# Swap by swap: an antibody against the mitomycin resistance protein

The target is the bacterial mitomycin resistance protein: MNSSRVPGEDSDLTELVNVGRSVARYFERIGITRIAQLVDQEPVDLYEQMSAAFGERLDPCLLDTVMSAVDQAEGRPARPWWHYTPQRKRLPAWRNR

The starting antibody Fv, with its heavy (H:) and light (L:) chains each numbered sequentially: VH: QVQLQQSGPRLVRPSQTLSLTCAISGDSIGIPSRTWSWIRQSPSRGLEWLGRTFWDDDWNNKYAVSVESRITVNPDTSRNQFTLQLNSVTPEDTALYYCARKLGDDIFNKAFGYWGQGTLVTVSS VL: QSALTQPASVSGSPGQSITISCTGTSSDVGYFGTVHWYQQHPDKAPKVLLYEDDRRPSGVSSRFSGSKSGNTASLTISGLQAEDQADYHCQSDATASTAVFGGGTKLTVL

Modelled complex:
């Protein structure tokens, strides 16, 4: 266990499908380091927090990844991130993204 | 084995359009999460990422800010290839151009594991 | 221009260890970013040497290792060999949808 070399001592986010080292650091930027913290979170709100923390609009496919992460944390089946793309594109604010 | 084979003209006049093709074998351009990129290299600027496309229920394009007004990356699933078009070129666009594919399936890991052989394009009058 | 800073050149003798640095910001090289390293021999395309800071692809010698401290990533080559003479590039995922490269480092093996 390499807790001293990975951001956050007890980060288990990389156990989630679609969440590698890079995505885990996006979550850590907004204070999320454990899977349990994803329960009851709204994926769009998390994306907006990430975008605000980086000071720029992030890739829309990050929202697909966050949707997957929240689903997994809530006990739903793991899916590839692109499984969520149609769901994202049906959101009114995201239709053209 | 994944192979990227480049083709296109090696000399382009200023103000014209640079057009290069990257043909793919051993892989398919339409597989979701496969990211297909163009990168160029010059002595003065080193390696410079230009743009990429990938399939996520539509062709998702992103370009470097420095060229975004002039660049188009076009996938072609029927020929299993993708092209670079760079409009209104100047001598500053002289470079060795590479196409590349990401090493893995993570959209945010931009390590480029597969590269074409390179095409030296000279822009001069 | 968000280019990453690398030394223009480094040199070493066979058997020595050398380190090549890549400096950026907390968002690209530091805590919130990841760094990839490429080896490029003359007239060849770059080849992934390390990805995600310190991971080696299959077939890359354990003589190559990566580390980070603050906003500086380091590539270390131990047991330097003549065939290590090449250009070395660092690259970051500057944002989720873009990539940025360092200026490159020419390694000369004396």
């Amino acid at each position: 266990m390499n807790s001293s070399r990975v951001p956050g001592e007890d980060s288990d986010l990389t156990e989630l499908v679609n969440v590698g080292r890079s995505v885990a650091r996006y979550f850590e930027r907004i204070g999320i380091t454990r899977i349990a913290q994803l329960v009851d979170q709204e994926p769009v709100d998390l994306y907006e927090q990430m975008s605000a923390a980086f000071g720029e609009r992030l890739d829309p496919c990050l929202l697909d990844t966050v949707m997957s992460a929240v689903d997994q944390a809530e006990g739903r089946p793991a899916r590839p991130w692109w499984h969520y793309t149609p769901q994202r594109k049906r959101l009114p604010a995201w239709r053209n993204r | 084995q994944v192979q990227l084979q480049q083709s296109g003209p090696r000399l382009v006049r200023p103000s014209q359009t640079l057009s290069l093709t990257c043909a793919i074998s051993g892989d398919s351009i339409g597989i979701p999460s496969r990211t297909w990129s163009w990168i160029r290299q010059s002595p003065s600027r080193g390696l410079e990422w230009l743009g990429r496309t990938f399939w996520d229920d539509d062709w998702n394009n992103k370009y470097a800010v420095s060229v975004e007004s002039r660049i188009t990356v076009n996938p072609d699933t029927s020929r299993n290839q993708f092209t670079l078009q760079l409009n209104s070129v100047t001598p500053e666009d002289t470079a060795l151009y590479y196409c590349a594919r990401k090493l893995g399936d993570d959209i945010f890991n931009k390590a480029f594991g597969y590269w074409g052989q390179g095409t030296l394009v000279t822009v001069s009058s | 221009q968000s280019a990453l800073t690398q030394p223009a050149s480094v040199s070493g003798s066979p058997g020595q260890s050398i380190t090549i640095s890549c400096t950026g910001t907390s968002s690209d090289v530091g805590y919130f970013g990841t760094v990839h390293w490429y080896q490029q021999h003359p007239d060849k395309a770059p080849k992934v040497l390390l990805y995600e800071d310190d991971r080696r692809p299959s077939g890359v010698s354990s003589r190559f290792s990566g580390s980070k401290s603050g906003n500086t990533a380091s590539l270390t080559i131990s047991g330097l060999q003549a065939e290590d003479q090449a250009d070395y590039h660092c690259q970051s995922d500057a944002t989720a949808s873009t990539a940025v490269f360092g200026g490159g480092t020419k390694l000369t093996v004396l």

Every structure and binding change here is a computational prediction, not an experimental observation.

## Candidate 1: H:D105F and L:T34G

H:Asp105 grazes the target's Trp81, and L:Thr34 brushes its Ser22 and Arg25. Compared with the starting design, our first reference, these swaps produce looser predicted binding. The candidate has no reliable modelled pose, so contacts cannot explain the loss. Neither swap is kept.

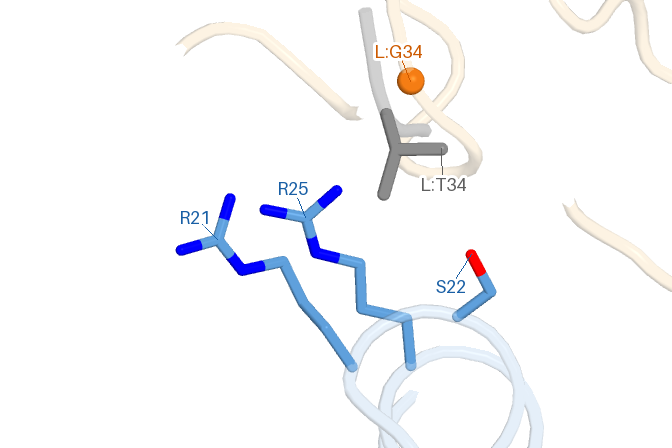
L:T34G beside Arg21, Ser22 and Arg25, with the old side chain gray, the new one orange and these target residues blue. Throughout, dashed lines are the polar contacts of just the one model drawn; the text counts only contacts that most of the models share.

## Candidate 2: H:D56Q, L:F32L, L:D54K and L:A96G

H:Asp56 and L:Asp54 form salt bridges with the target's Arg88 and Arg21, respectively. L:Phe32 rests on target Arg29 and Phe54, and L:Ala96 on Tyr26 and Asp59.

The modelled interface is plausibly less stable after these swaps, and the reference stays. No trustworthy pose emerges, though removing two acidic partners of arginines may contribute.

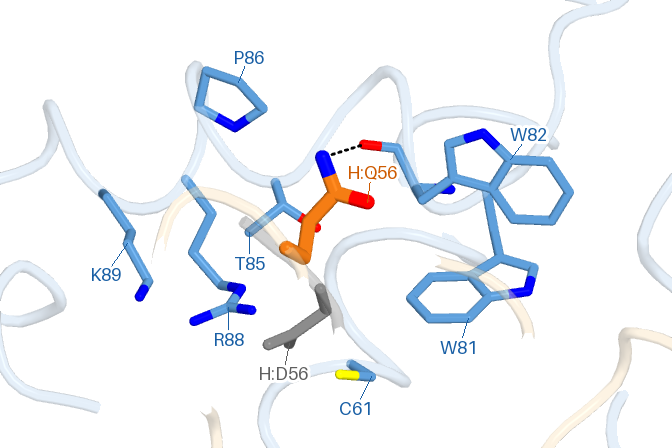
H:D56Q with target residues including Trp81, Thr85, Arg88 and Lys89.

## Candidate 3: H:S33W

H:Ser33, in the first heavy-chain binding loop, sits against the target's Trp82. The swap is predicted to lower affinity and is dropped. Its new contacts are uncertain, but tryptophan may be too bulky for this spot.

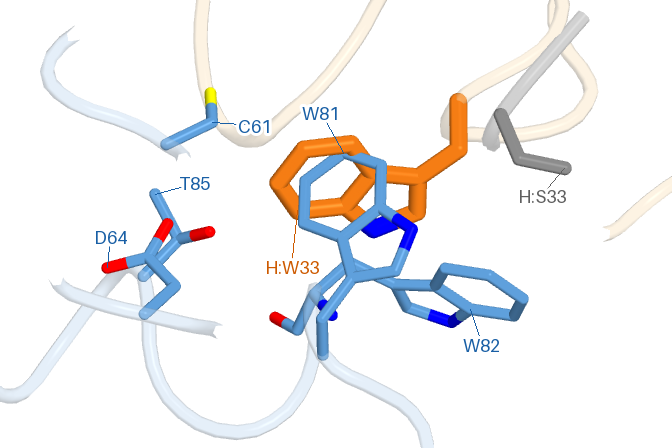
H:S33W laid onto the reference pose, near target residues including Trp81 and Trp82.

## Candidate 4: H:F54S and H:D57S

H:Phe54 lies against the target's Cys61 and Trp81, while H:Asp57 skims Thr85, Pro86 and Lys89. The pair produces about the same predicted binding as the reference, which stays.

H:Ser54 makes no lasting contact, and H:Ser57 remains peripheral. The phenyl ring seems dispensable, unless the second swap offsets its loss.

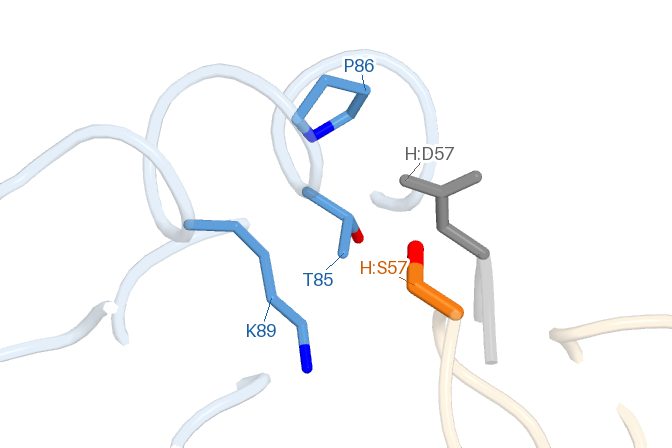
H:D57S beside the target's Thr85, Pro86 and Lys89.

## Candidate 5: H:S33V and L:F32H

H:Ser33 touches the target's Trp82, and L:Phe32 meets its Arg29 and Phe54. With both swapped, the computed interface is plausibly less stable, so neither carries forward. The pose is too uncertain to show why.

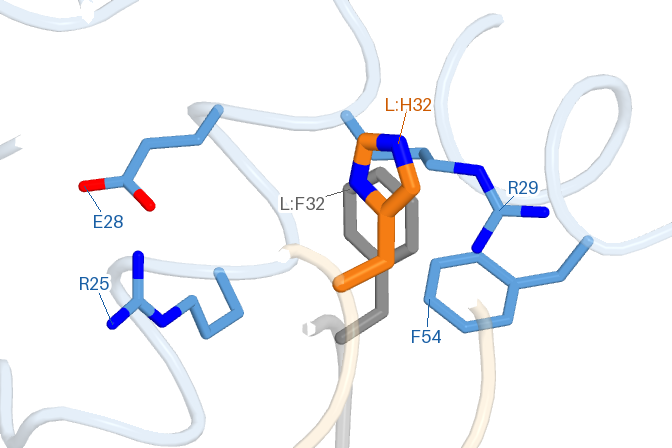
L:F32H among the target's Arg25, Glu28, Arg29 and Phe54.

## Candidate 6: H:P32I, H:S33E, H:F108Y and L:D53G

H:Pro32 and H:Ser33 lean on the target's Trp82. H:Phe108 nestles against target Val23, Asp59 and Leu62, while L:Asp53 pairs with Arg21 and Arg25.

The prediction marks this variant as affinity-lowering, and it is set aside. With no dependable pose, lost charge pairing cannot be separated from disturbed packing.

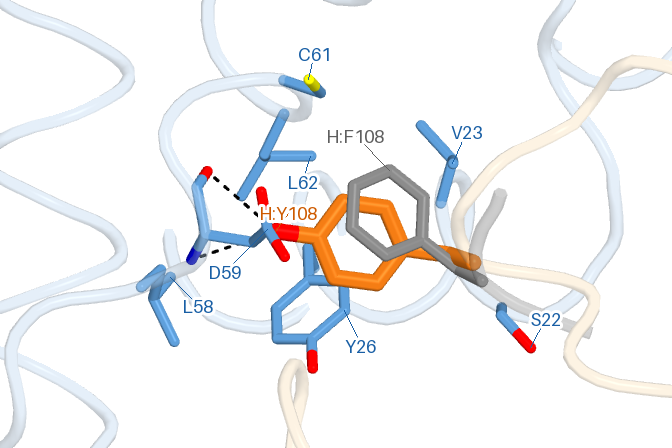
H:F108Y with target residues including Val23, Tyr26, Asp59 and Leu62.

## Candidate 7: L:Y31R

L:Tyr31, in the first light-chain loop, hydrogen-bonds to the target's Glu28 and makes a backbone hydrogen bond with Arg25. The swap produces tighter predicted binding and becomes the reference.

L:Arg31 forms a salt bridge with Glu28, and giving that carboxylate a positive partner is the likely benefit. Elsewhere, H:Asp58 gains a bridge to target Lys89, while L:Asp53 loses its bridge to Arg21.

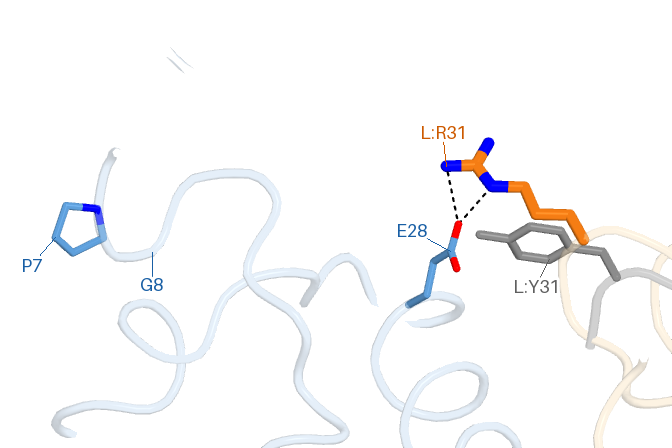
L:Y31R near the target's Pro7, Gly8 and Glu28.

## Candidate 8: H:D106S, L:R31G, L:D54L and L:S97D

L:Arg31 pairs with the target's Glu28, and L:Asp54 with its Arg21. H:Asp106 lightly touches target Asn18, Gly20 and Val23, and L:Ser97 grazes Glu56, Leu58 and Asp59.

The modelled interface is plausibly far less stable, and the reference holds. No pose is convincing, but removing two salt-bridging side chains while placing an acid near two target acids could explain the drop.

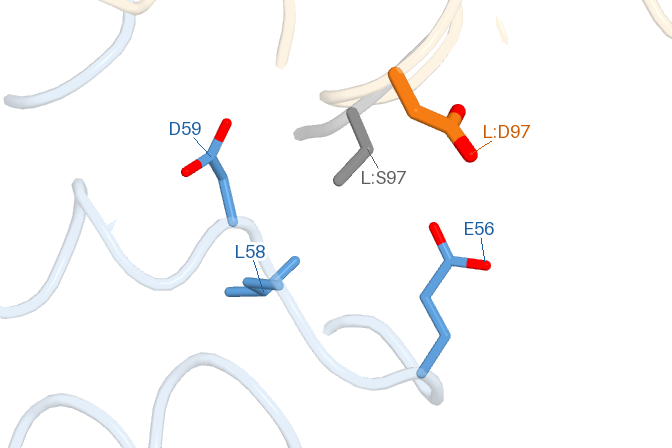
L:S97D beside the target's Glu56, Leu58 and Asp59.

## Candidate 9: H:P32E and L:D93L

H:Pro32 rests on the target's Trp81 and Trp82, and L:Asp93 just reaches Ser22. This variant is predicted to lower affinity and is not kept.

H:Glu32 finds no steady partner, L:Leu93 only brushes target Tyr26, and H:Asp56 loses contacts with Cys61, Trp81 and Thr85. A charged glutamate probably suits the tryptophans less well than proline's compact, nonpolar ring.

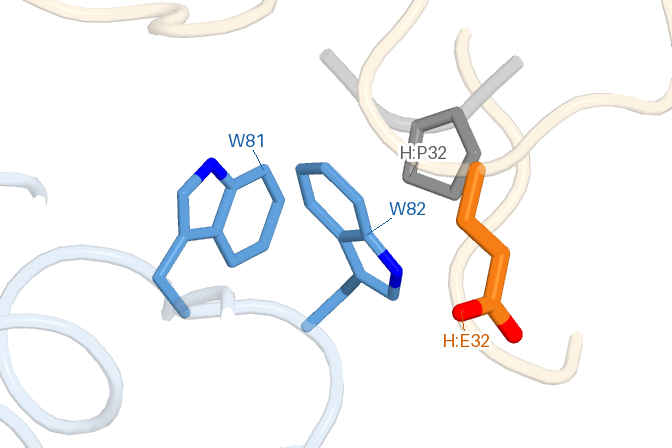
H:P32E beside the target's Trp81 and Trp82.

## Candidate 10: H:F54H and L:T34L

In the reference, H:Phe54 touches the target's Cys61, and L:Thr34 hydrogen-bonds to its Ser22. Together the swaps produce far tighter predicted binding, making this the new reference.

H:His54 keeps the Cys61 contact and hydrogen-bonds to target Asp59, which a phenyl ring cannot do. L:Leu34 spreads across target Arg21, Ser22 and Arg25, where the arginines' long carbon stems may welcome a nonpolar neighbor. Either swap, or both, could drive the gain.

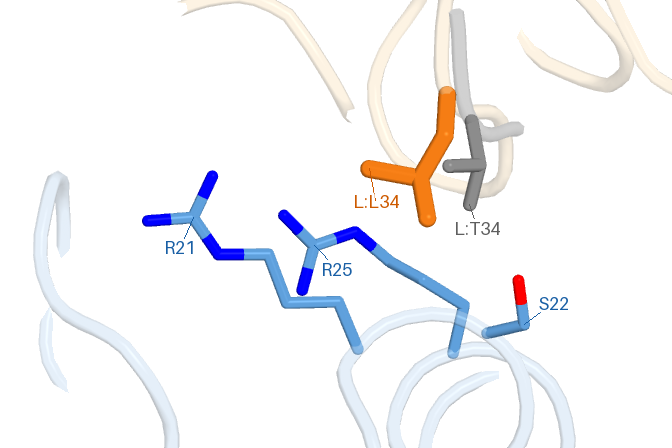
L:T34L beside the target's Arg21, Ser22 and Arg25.

## Candidate 11: L:R31K and L:L34I

L:Arg31 bridges to the target's Glu28 and has a backbone hydrogen bond with Arg25. L:Leu34 covers target Arg21, Ser22 and Arg25. The computed interface is plausibly less stable after the swaps, so both are discarded.

L:Lys31 only grazes its former partners, and L:Ile34 no longer lies against Arg25. Charge and hydrophobicity are conserved, which suggests that reach and shape matter at one or both sites.

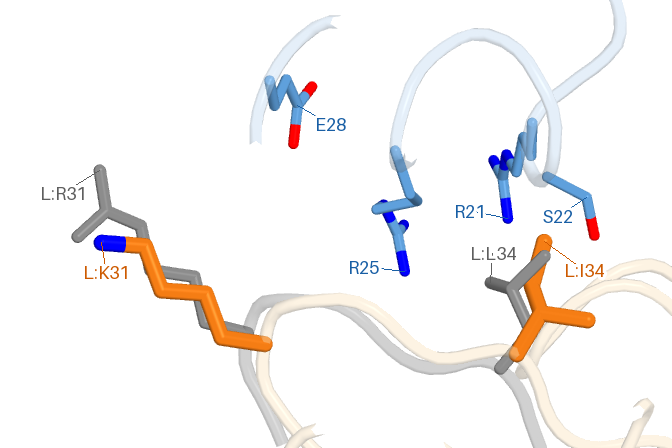
L:L34I and L:R31K with the target's Arg21, Ser22, Arg25 and Glu28.

## Candidate 12: H:D57G and H:K102L

H:Asp57 now forms a salt bridge with the target's Lys89, while H:Lys102 has no stable target contact. The prediction marks this variant as affinity-enhancing, and it takes over as the reference.

H:Gly57 hardly touches Lys89, but H:Asp56 and H:Asp58 both gain salt bridges to it. Glycine's flexibility may let the flanking acids settle around the lysine. H:Leu102 makes no steady contact, though an indirect contribution remains possible.

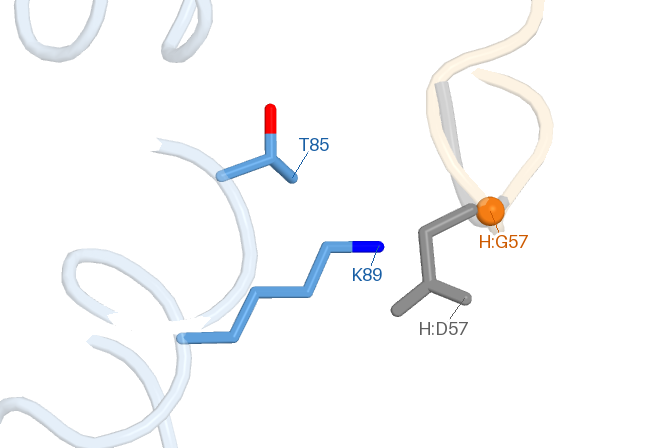
H:D57G near the target's Thr85 and Lys89.

## Candidate 13: H:G30S and L:A99V

Neither H:Gly30 nor L:Ala99 consistently touches the target. The swaps produce roughly equivalent predicted binding, and the reference is unchanged. The new residues find no lasting contacts either, which probably explains the tie.

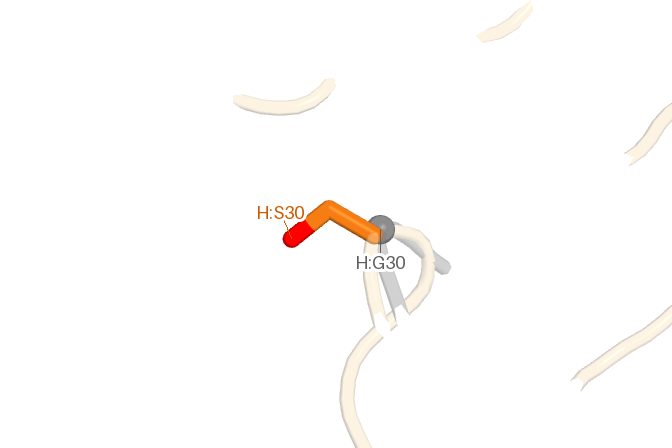
H:G30S, with no target residue close enough to draw.

## Candidate 14: H:D56I and L:F32L

H:Asp56 bridges to the target's Arg88 and Lys89 and lies against Cys61, Trp81 and Thr85, close to the like-charged Asp64. L:Phe32 rests on target Glu28 and Arg29. The modelled interface is plausibly less stable with these swaps, and the reference stays.

L:Leu32 keeps the same partners, whereas H:Ile56 touches only target Pro60 and Cys61. The lost salt bridges likely outweigh any relief from repulsion by Asp64.

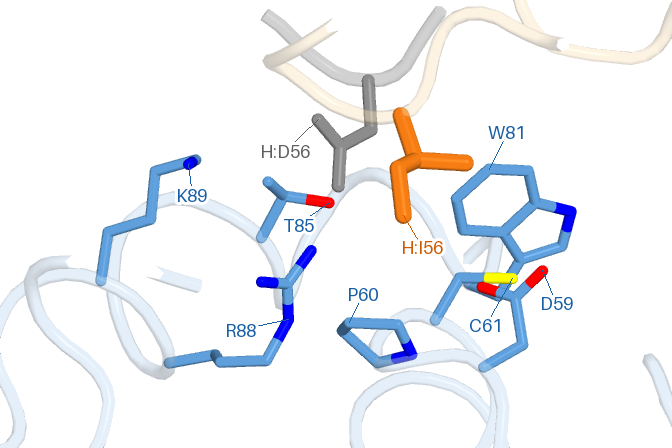
H:D56I with target residues including Pro60, Cys61, Arg88 and Lys89.

## Candidate 15: H:T35V, H:K110N, L:L34F and L:A99V

L:Leu34 currently meets the target's Arg21 and Ser22, and H:Lys110 skims Tyr26. H:Thr35 and L:Ala99 have no steady target contacts. This variant is predicted to enhance affinity and becomes the reference.

L:Phe34 also reaches target Arg25, while the other three new residues make no lasting contact. Elsewhere, L:Glu52 gains a salt bridge with target Arg21, and H:Lys62 loses one with Glu56. The broader ring is a plausible contributor, but its effect is not isolated.

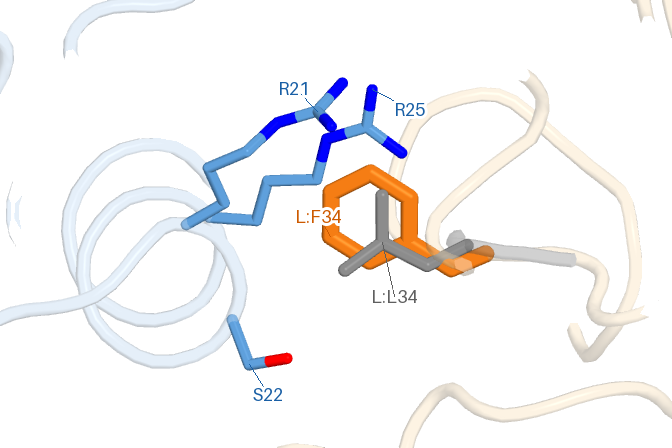
L:L34F beside the target's Arg21, Ser22 and Arg25.

## The resulting design

Candidate 15 is the best overall, with far better predicted binding than the start and a confidently modelled interface. It carries H:T35V, H:F54H, H:D57G, H:K102L, H:K110N, L:Y31R, L:T34F and L:A99V.

Its sequence: VH: QVQLQQSGPRLVRPSQTLSLTCAISGDSIGIPSRVWSWIRQSPSRGLEWLGRTHWDGDWNNKYAVSVESRITVNPDTSRNQFTLQLNSVTPEDTALYYCARLLGDDIFNNAFGYWGQGTLVTVSS VL: QSALTQPASVSGSPGQSITISCTGTSSDVGRFGFVHWYQQHPDKAPKVLLYEDDRRPSGVSSRFSGSKSGNTASLTISGLQAEDQADYHCQSDATASTVVFGGGTKLTVL

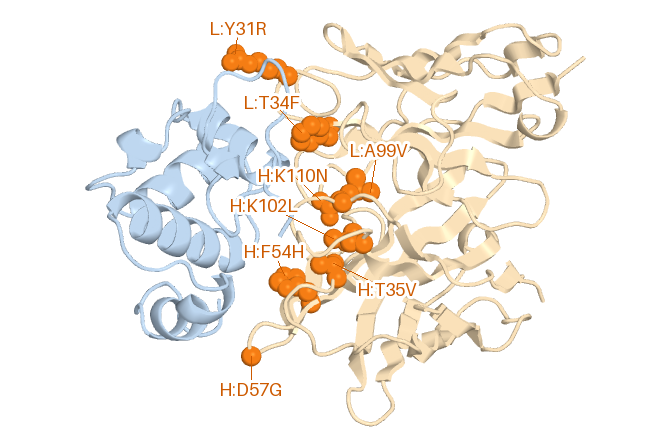
The final complex, with the target pale blue, the binder pale orange and side chains that differ from the start as orange spheres.

## What this target wants from a binder

Along the target helix bearing Arg21 and Arg25, the predictions favor acids at L:52 to L:54 and a large nonpolar residue, leucine or phenylalanine, at L:34. They also favor arginine at L:31. That is the only gain traced to a single swap, although its bridge to target Glu28 is absent from the final model.

Around the target's Arg88 and Lys89, the favored arrangement is H:Asp56 and H:Asp58 with a glycine between them. Target Asp59 is met by the hydrogen-bond donors H:Arg52 and H:His54. Nonpolar packing comes from H:Pro32 on target Trp81 and Trp82, H:Ile107 on Trp81, and H:Phe108 on Val23, Tyr26 and Leu62.

The predictions disfavor tryptophan at H:33. They also argue against removing the acid at H:56 or L:54, placing glutamate at H:32, and treating lysine at L:31 and isoleucine at L:34 as safe substitutes. Those latter warnings come from combined swaps, so each is tentative.